The target is the energy transducer TonB from Mucilaginibacter, possibly a single domain of it, and the binder is an 85-residue minibinder.

Target sequence: MKYLLIIICAFTYTSAKAQTDTLTAADTAVYIAVQQPVEFPGGPEKLKTTVAKMVRYPADAREKRIQGKVIVSFIVEKDGKLTHLKILQHLSDDTDAEALRVVGNLPKWKPGVQSGKVIRQEWTVAVPFYLGEFKMF

Starting binder sequence: SFEEDMKELSEIEAQVIKNFKAQAEQIILVYKIKMENNKGSSEEKKMEITRDFMKNMADNIAIFLQQMFQVHKLMLLAQIKEALN

A model of the two together, with the target as the first chain:
């Protein structure tokens, strides 16, 4: 973004001395900053801690010692909202419902960018349910 | 300066690699889960899932190669400019 704009300005300003067809600033700008996937604000480590703080282990799943991951798929819209939430990998009815609640309450994501345009992009998040974190009690 | 330019290009290189890996991991994960969920499905459905995976991965690889070429081209030009100065 900032670096791309600096490169564009430098090439266009420096004049005709280096005016080969292959080194125009426009060509460089298009090729350097073409794709960025969706990203949770603060990156993947922040996503993990945010999900961990939000998860409420369902009482019956804990009693039955149900453990594993629920994988939720969704679309990150151009405005960063999450839509079309669905369970891609099931664990149990109660854990699946909790995973949908958690993902549905995440803050807006940074949307994906392709060819300089904001796009709608499918993504997934794992919501873990493991009792090992409570063994110390 | 040359050092500052090379540092910025190196940071872009790292971001390009990070973006490629993140996208590739998502494409692979979705493929594995969709194939698992469709073990009993028709061969046409399985072929559709595989075709989507191949297309998405090929697109990801093409973008990665294009971006890496441009980053390394700019690094080389910066090195040549420094050597000639």

Everything below, structures and outcomes alike, is computed by a structural model rather than measured, so read each effect as likely but unverified.

What happens when a greasy side chain on the binder's second helix becomes acidic, and a lysine further along the same helix does too? The mutant carries L74E and K81E, and it comes out far ahead of the starting sequence in the prediction. Leu74 sits against the target's Ile32 at the start; Glu74 lies against the target's Leu4 instead. Residue 81 has no steady target contact before or after. The whole binder settles into a different pose, and these contacts alone don't explain so large a gain. Both substitutions are carried forward.

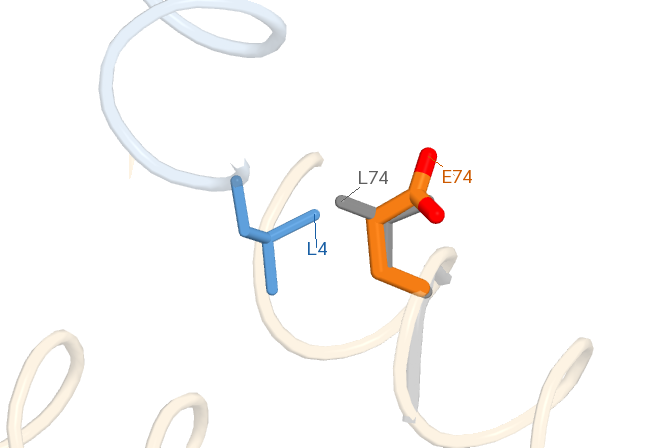
L74E beside the target's Leu4, with the old side chain in gray, the new one in orange and the target's residue in blue. Each close-up shows one of several predicted models, with close polar atoms joined by dashes; a bond that most other predictions lack is treated as absent in the text.

Can helix 1 take a larger aromatic at one position and a reshaped aliphatic at another? This mutant adds L9Y and I33L, and it ranks worse than the parent sequence. Leu9 packs against the target's Leu4, a contact Tyr9 doesn't keep. Leu33 still covers the target's Ile71 and Leu88 but no longer reaches Gln89. The pose shifts as well: binder Gln23 loses its hydrogen bond to the backbone of the target's Val34, while Lys34 gains a salt bridge with the target's Glu122. The new charge pair evidently doesn't make up for the losses. The parent sequence stays.

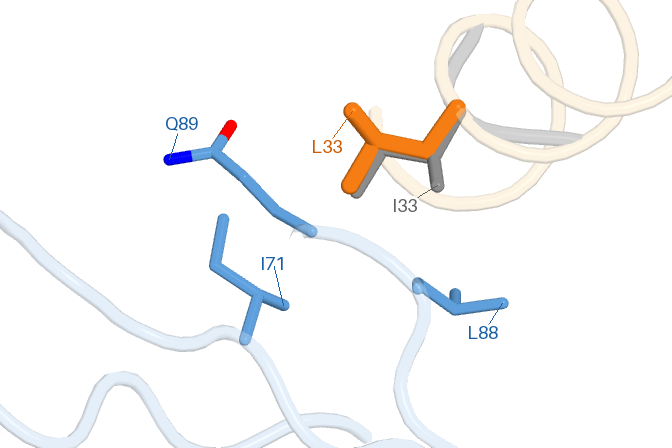
I33L beside the target's Ile71, Leu88 and Gln89.

Would an aromatic ring serve better than an amide in the middle of helix 1? The substitutions are Q23F and, on helix 2, I63L. The modelled interaction gets much weaker, to the point that the model no longer places the binder with confidence. In the parent, Gln23 touches the target's Ala33, Val34, Pro37 and Trp123, and hydrogen-bonds to Gln121 and to the backbone of Val34. Phenylalanine's side chain can't form such hydrogen bonds, which is a likely part of the problem, though I63L changes a contacting residue too. Neither substitution is kept.

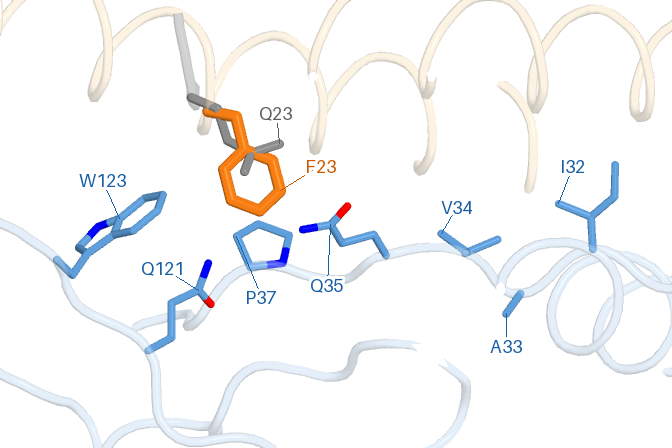
Q23F near the target's Val34, Pro37, Gln121 and Trp123.

What if residue 74 goes back to leucine while a neighbor of the central glutamine changes shape? With I27L and E74L together, the mutant outperforms its parent in silico. Leu74 doesn't return to its original partner, Ile32; it now packs on the target's Tyr3 and Ile7, where Glu74 had lain against Leu4. Leu27 only grazes Ile32, which Ile27 had covered more firmly. A nonpolar side chain plausibly suits the greasy surroundings of residue 74 in this shifted pose, but the two substitutions aren't separated. Both join the parent sequence, which keeps K81E.

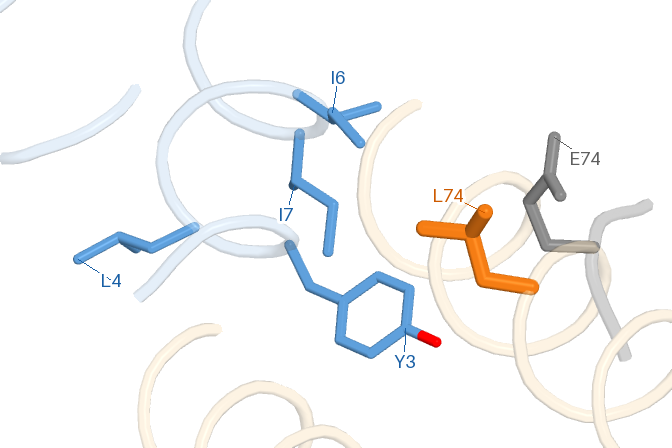
E74L among the target's Tyr3, Leu4, Ile6 and Ile7.

Can the polar and nonpolar roles on helix 1 be swapped? Here Q23L makes one position greasy and L27N makes another polar. The result is a large predicted loss. Leu23 still packs on the target's Pro37 and Trp123, but both of Gln23's hydrogen bonds are gone. Asn27 has no steady contact. Elsewhere, Val30 comes off the target's Leu88, and Ile63 comes off Ala33 and Val34. Losing polar partners at residue 23 probably hurts, but the blame can't be divided. The parent is unchanged.

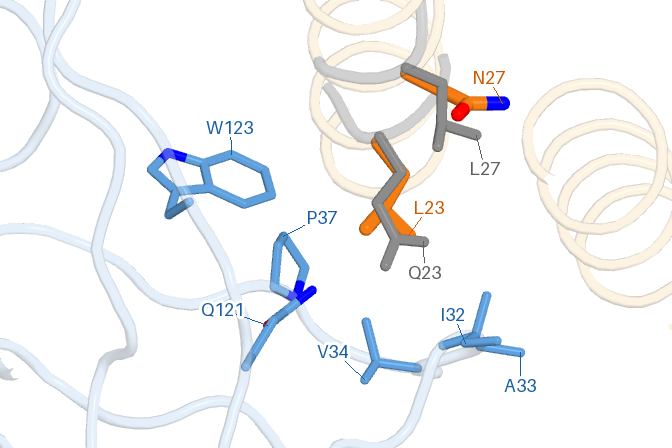
Q23L and L27N near the target's Ile32, Pro37, Gln121 and Trp123.

Does asparagine at residue 27 fare differently with another partner? This mutant combines L27N with V71I on helix 2, and it ranks far worse than the parent sequence. Asn27 again makes no steady contact, where Leu27 at least brushed the target's Ile32. Val71 had packed on the target's Ile7; Ile71 merely skims Ile32 after the pose shifts. The contacts given up are small for so large a drop, so they explain it only in part. Leu27 and Val71 remain.

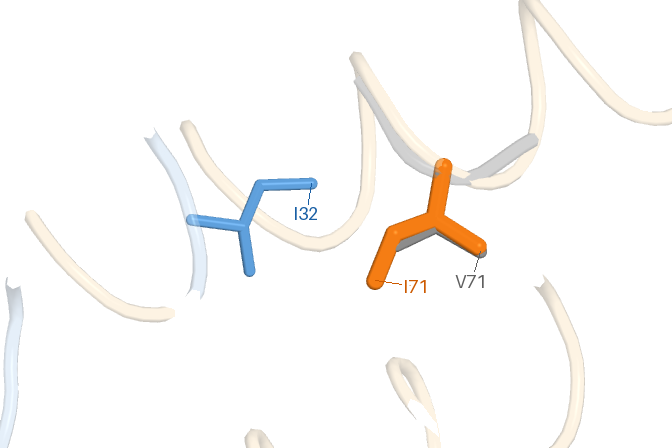
V71I beside the target's Ile32.

Could a long, flexible, nonpolar side chain stand in for Gln23? The substitutions are Q23M and N19T, and the mutant falls far behind its parent in the prediction. Met23 keeps the packing on the target's Pro37 and Trp123 but makes neither hydrogen bond. Thr19 stays against Pro37 yet loses the bonds Asn19 makes to Gln36 and to the backbone of Gln35. The simplest inference is that packing alone doesn't repay the lost polar contacts. Both original residues stay.

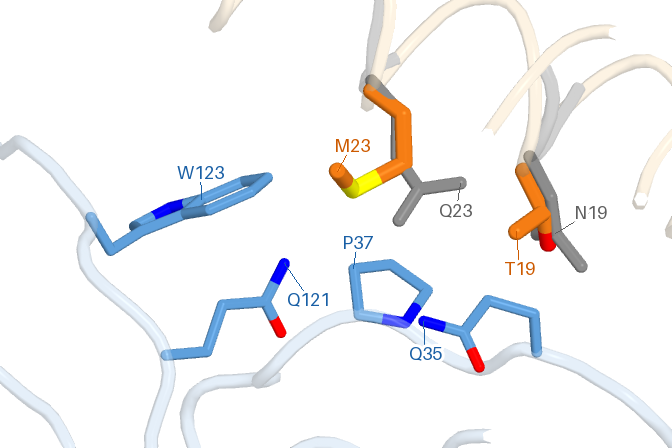
Q23M and N19T near the target's Gln35, Pro37, Gln121 and Trp123.

How about a big aromatic next to the target's Trp123, with a positive charge further up the helix? This is Q26W with N19K, and the modelled interaction gets much weaker. Trp26 actually touches more of the target, adding Ile32 and Glu122 to Trp123 and Thr124. It keeps a hydrogen bond to Thr124 but loses the one to that residue's backbone. Lys19 holds on to Gln36 and Pro37 but not to the backbone of Gln35. More contact area evidently doesn't offset what is lost, perhaps because tryptophan is so much bulkier than glutamine. The parent sequence stands.

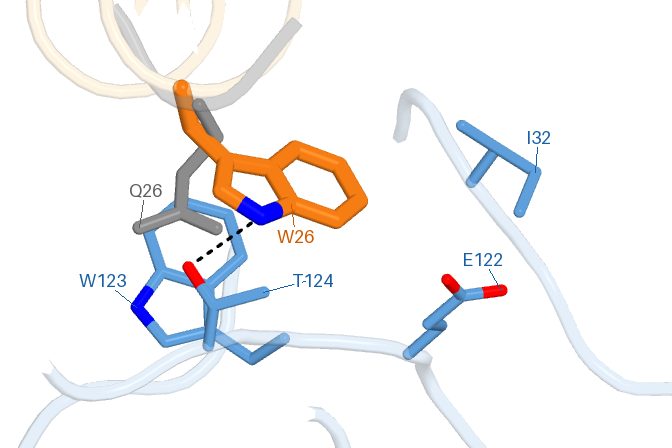
Q26W near the target's Ile32, Glu122, Trp123 and Thr124.

If residue 23 needs a polar group, will a charged one do? The mutant pairs Q23R with V30A, and it underperforms badly in silico, with no reliable placement of the binder. Unlike the nonpolar replacements, arginine can hydrogen-bond, but it is larger and positively charged, which may not suit a spot where a neutral amide fits. V30A also trims a side chain that packs on the target's Leu88, so its share of the loss is open. Neither substitution is carried forward.

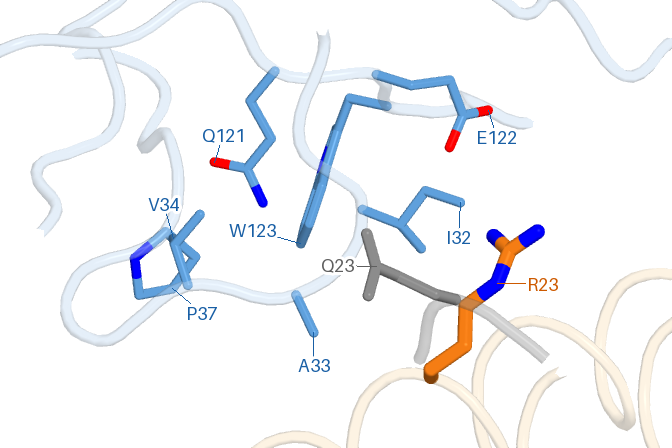
Q23R near the target's Val34, Pro37, Gln121 and Trp123.

What does leucine at residue 23 do alongside a change near the start of the helix? D5W joins Q23L here, and the mutant ranks far worse. Leu23 packs on the target's Gln35, Pro37 and Trp123, again without the hydrogen bonds to Gln121 and the backbone of Val34. Asp5 had hydrogen-bonded to the target's Tyr3; Trp5 packs on Thr28 instead. Both positions give up polar contacts for nonpolar ones, a trade that looks poor here. Gln23 and Asp5 are retained.

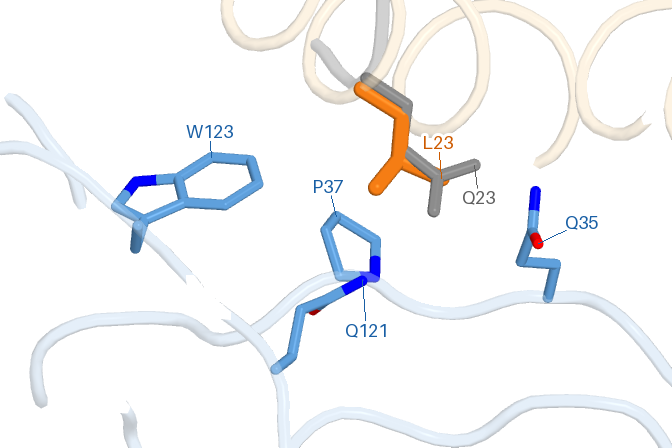
Q23L near the target's Gln35, Pro37, Gln121 and Trp123.

Can helix 2 gain something from positions that have no steady contact? The substitutions are D59T and F69Y, and the prediction barely moves. Thr59 now packs on the target's Ala33, while Tyr69 touches nothing steadily, just like Phe69. Against that, Ile63 leaves Ala33, and Asn19 loses its hydrogen bond to the backbone of Gln35. The gain and the losses seem to balance. The parent sequence is kept.

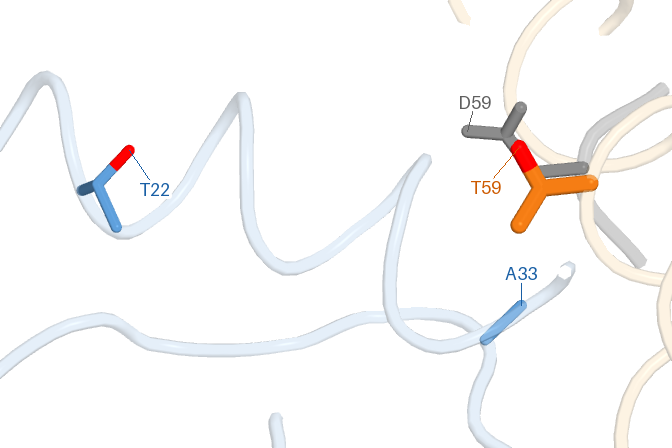
D59T near the target's Thr22 and Ala33.

What if two polar residues, one on each helix, both become valine? This mutant has E8V and Q66V, and it comes out far behind. Glu8 hydrogen-bonds to the backbone of the target's Met1 and packs on Tyr3; Val8 can't make that bond and only brushes Ala25. Residue 66 makes light contact either way, first with the target's Ala10 and Phe11, then with Tyr31. The pose is different altogether, so the loss can't be pinned on a single contact. Both substitutions are dropped.

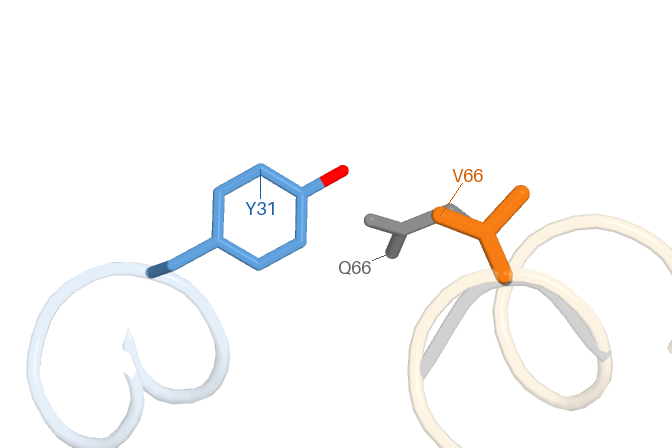
Q66V beside the target's Tyr31.

How much do the two asparagines of helix 1 matter? N19H and N37K are tried together, and the mutant ranks level with its parent. His19 packs on the target's Gln36 and Pro37 but loses both of Asn19's hydrogen bonds. Lys37 keeps the bond to the backbone of Leu88. Near the target's start, Asp5 gains a salt bridge with Lys2, and Glu8 gains backbone hydrogen bonds, which may offset the losses. With no clear gain, the asparagines stay.

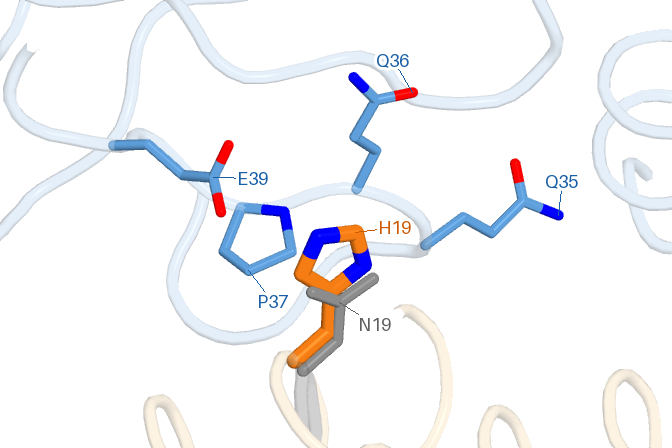
N19H near the target's Gln35, Gln36, Pro37 and Glu39.

Does D59T behave differently when the residue beside it turns greasy? Here it comes with N60L, and the result is a predicted gain. Leu60 packs on the target's Ala33, which Asn60 had only grazed, while Thr59 touches that alanine lightly. Gln23 gives up its own contact with Ala33. A nonpolar side chain against alanine is a sensible match, and D59T brought no clear gain when paired with F69Y, so N60L is the likelier contributor, though it is never tested alone. Both substitutions enter the parent sequence.

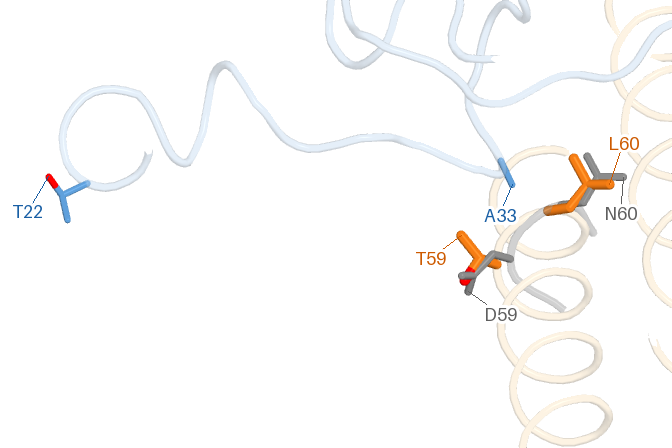
D59T and N60L near the target's Thr22 and Ala33.

Is there anything to win by removing a charge away from the interface and enlarging a small residue on helix 2? With E44A and A78V, the mutant is about even with its parent. Residue 44 has no steady target contact in either form, and Val78 just brushes the target's Tyr3. So little changes at the interface that a flat result is unsurprising. The parent sequence holds.

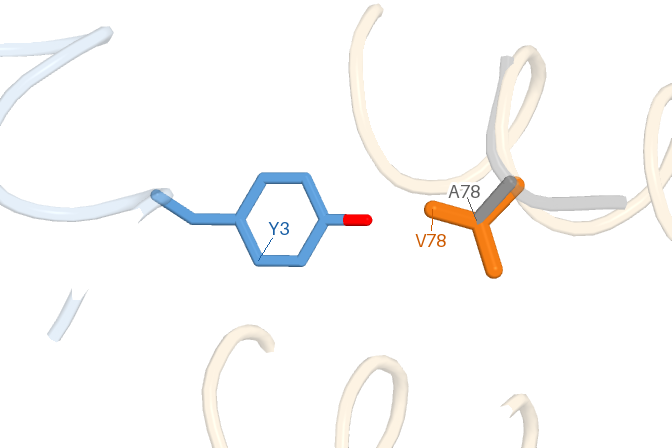
A78V beside the target's Tyr3.

And if E44A is paired with a longer polar side chain instead? The second substitution is A62Q, and again the prediction shows no real difference. Neither position makes steady contact with the target, before or after. Gln62 is larger and more polar than alanine, but it finds no partner on the target. Glu44 and Ala62 are left in place.

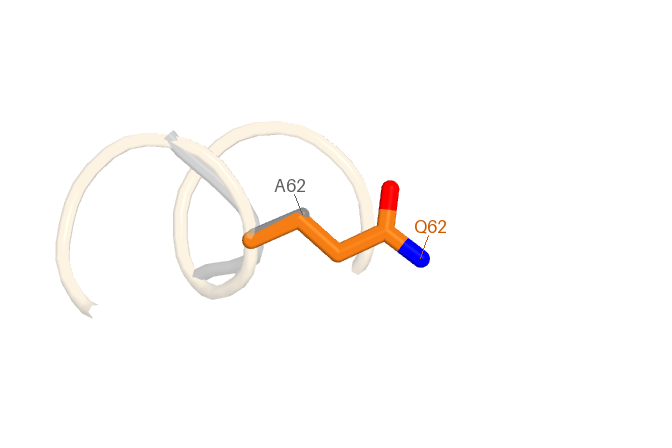
A62Q, with no target residue close enough to be drawn.

Can extra charge on helix 1 help from outside the contact zone? S10E adds a negative charge and I17K a positive one, and the mutant scores no clear change against its parent. Neither new side chain reaches the target steadily. Binder Gln70 picks up a contact with the target's Ala10, without a visible benefit. Ser10 and Ile17 stay.

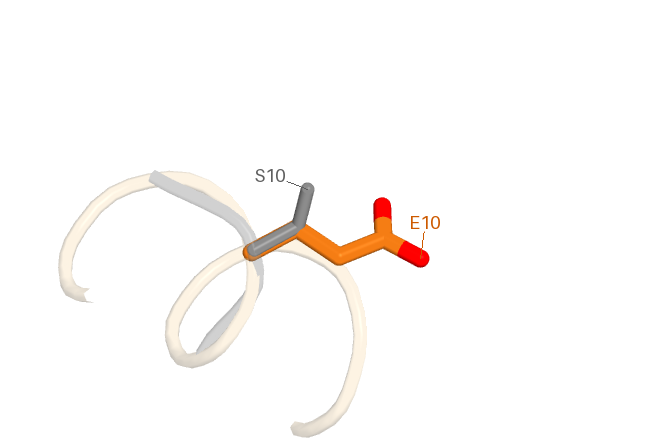
S10E, with no target residue close enough to be drawn.

The best design overall therefore differs from the start by I27L, D59T, N60L and K81E, with residue 74 back to leucine. It ranks far better than the starting sequence, and its predicted interface is confident.

Final binder sequence: SFEEDMKELSEIEAQVIKNFKAQAEQLILVYKIKMENNKGSSEEKKMEITRDFMKNMATLIAIFLQQMFQVHKLMLLAQIEEALN

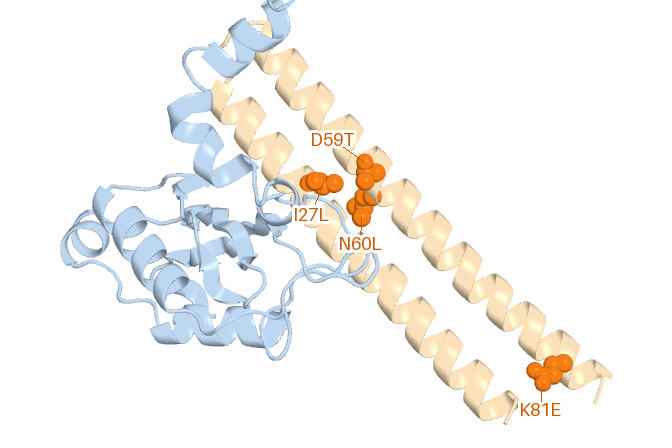
The whole final complex, with the target in pale blue, the binder in pale orange and the side chains that differ from the start as orange spheres.

What does this target want from a binder? Above all, the predictions favor glutamine at residue 23, held between the target's Pro37 and Trp123 and hydrogen-bonded to Gln121 and the backbone of Val34. Phenylalanine, leucine, methionine and arginine all fall far behind there, each time alongside a different second substitution. That makes the pattern persuasive, if not isolated. A neutral side chain that both packs and hydrogen-bonds looks best.

Gln26 plays a similar part at the target's Trp123 and Thr124, and the one bulky aromatic tried there does badly, together with N19K. Residue 19 seems more tolerant: histidine holds level in its pairing, so the hydrogen bonds of Asn19 look useful rather than essential.

Nonpolar side chains suit the rest of the contact surface. Val30 and Ile33 cover the target's Leu88, with Ile33 also reaching Ile71, while Leu60 and Ile63 meet Ala33. Residue 27 appears to prefer leucine to asparagine, although its contact is slight. Residue 74 stays unsettled, since both glutamate and leucine appear in improved mutants.

The predictions advise against trading hydrogen bonds for grease at residue 23, and against assuming that more contact means a better design. They also promise little from changes at residues that never reach the target, such as 44 and 62, though K81E, part of a large gain, leaves that rule open to exceptions.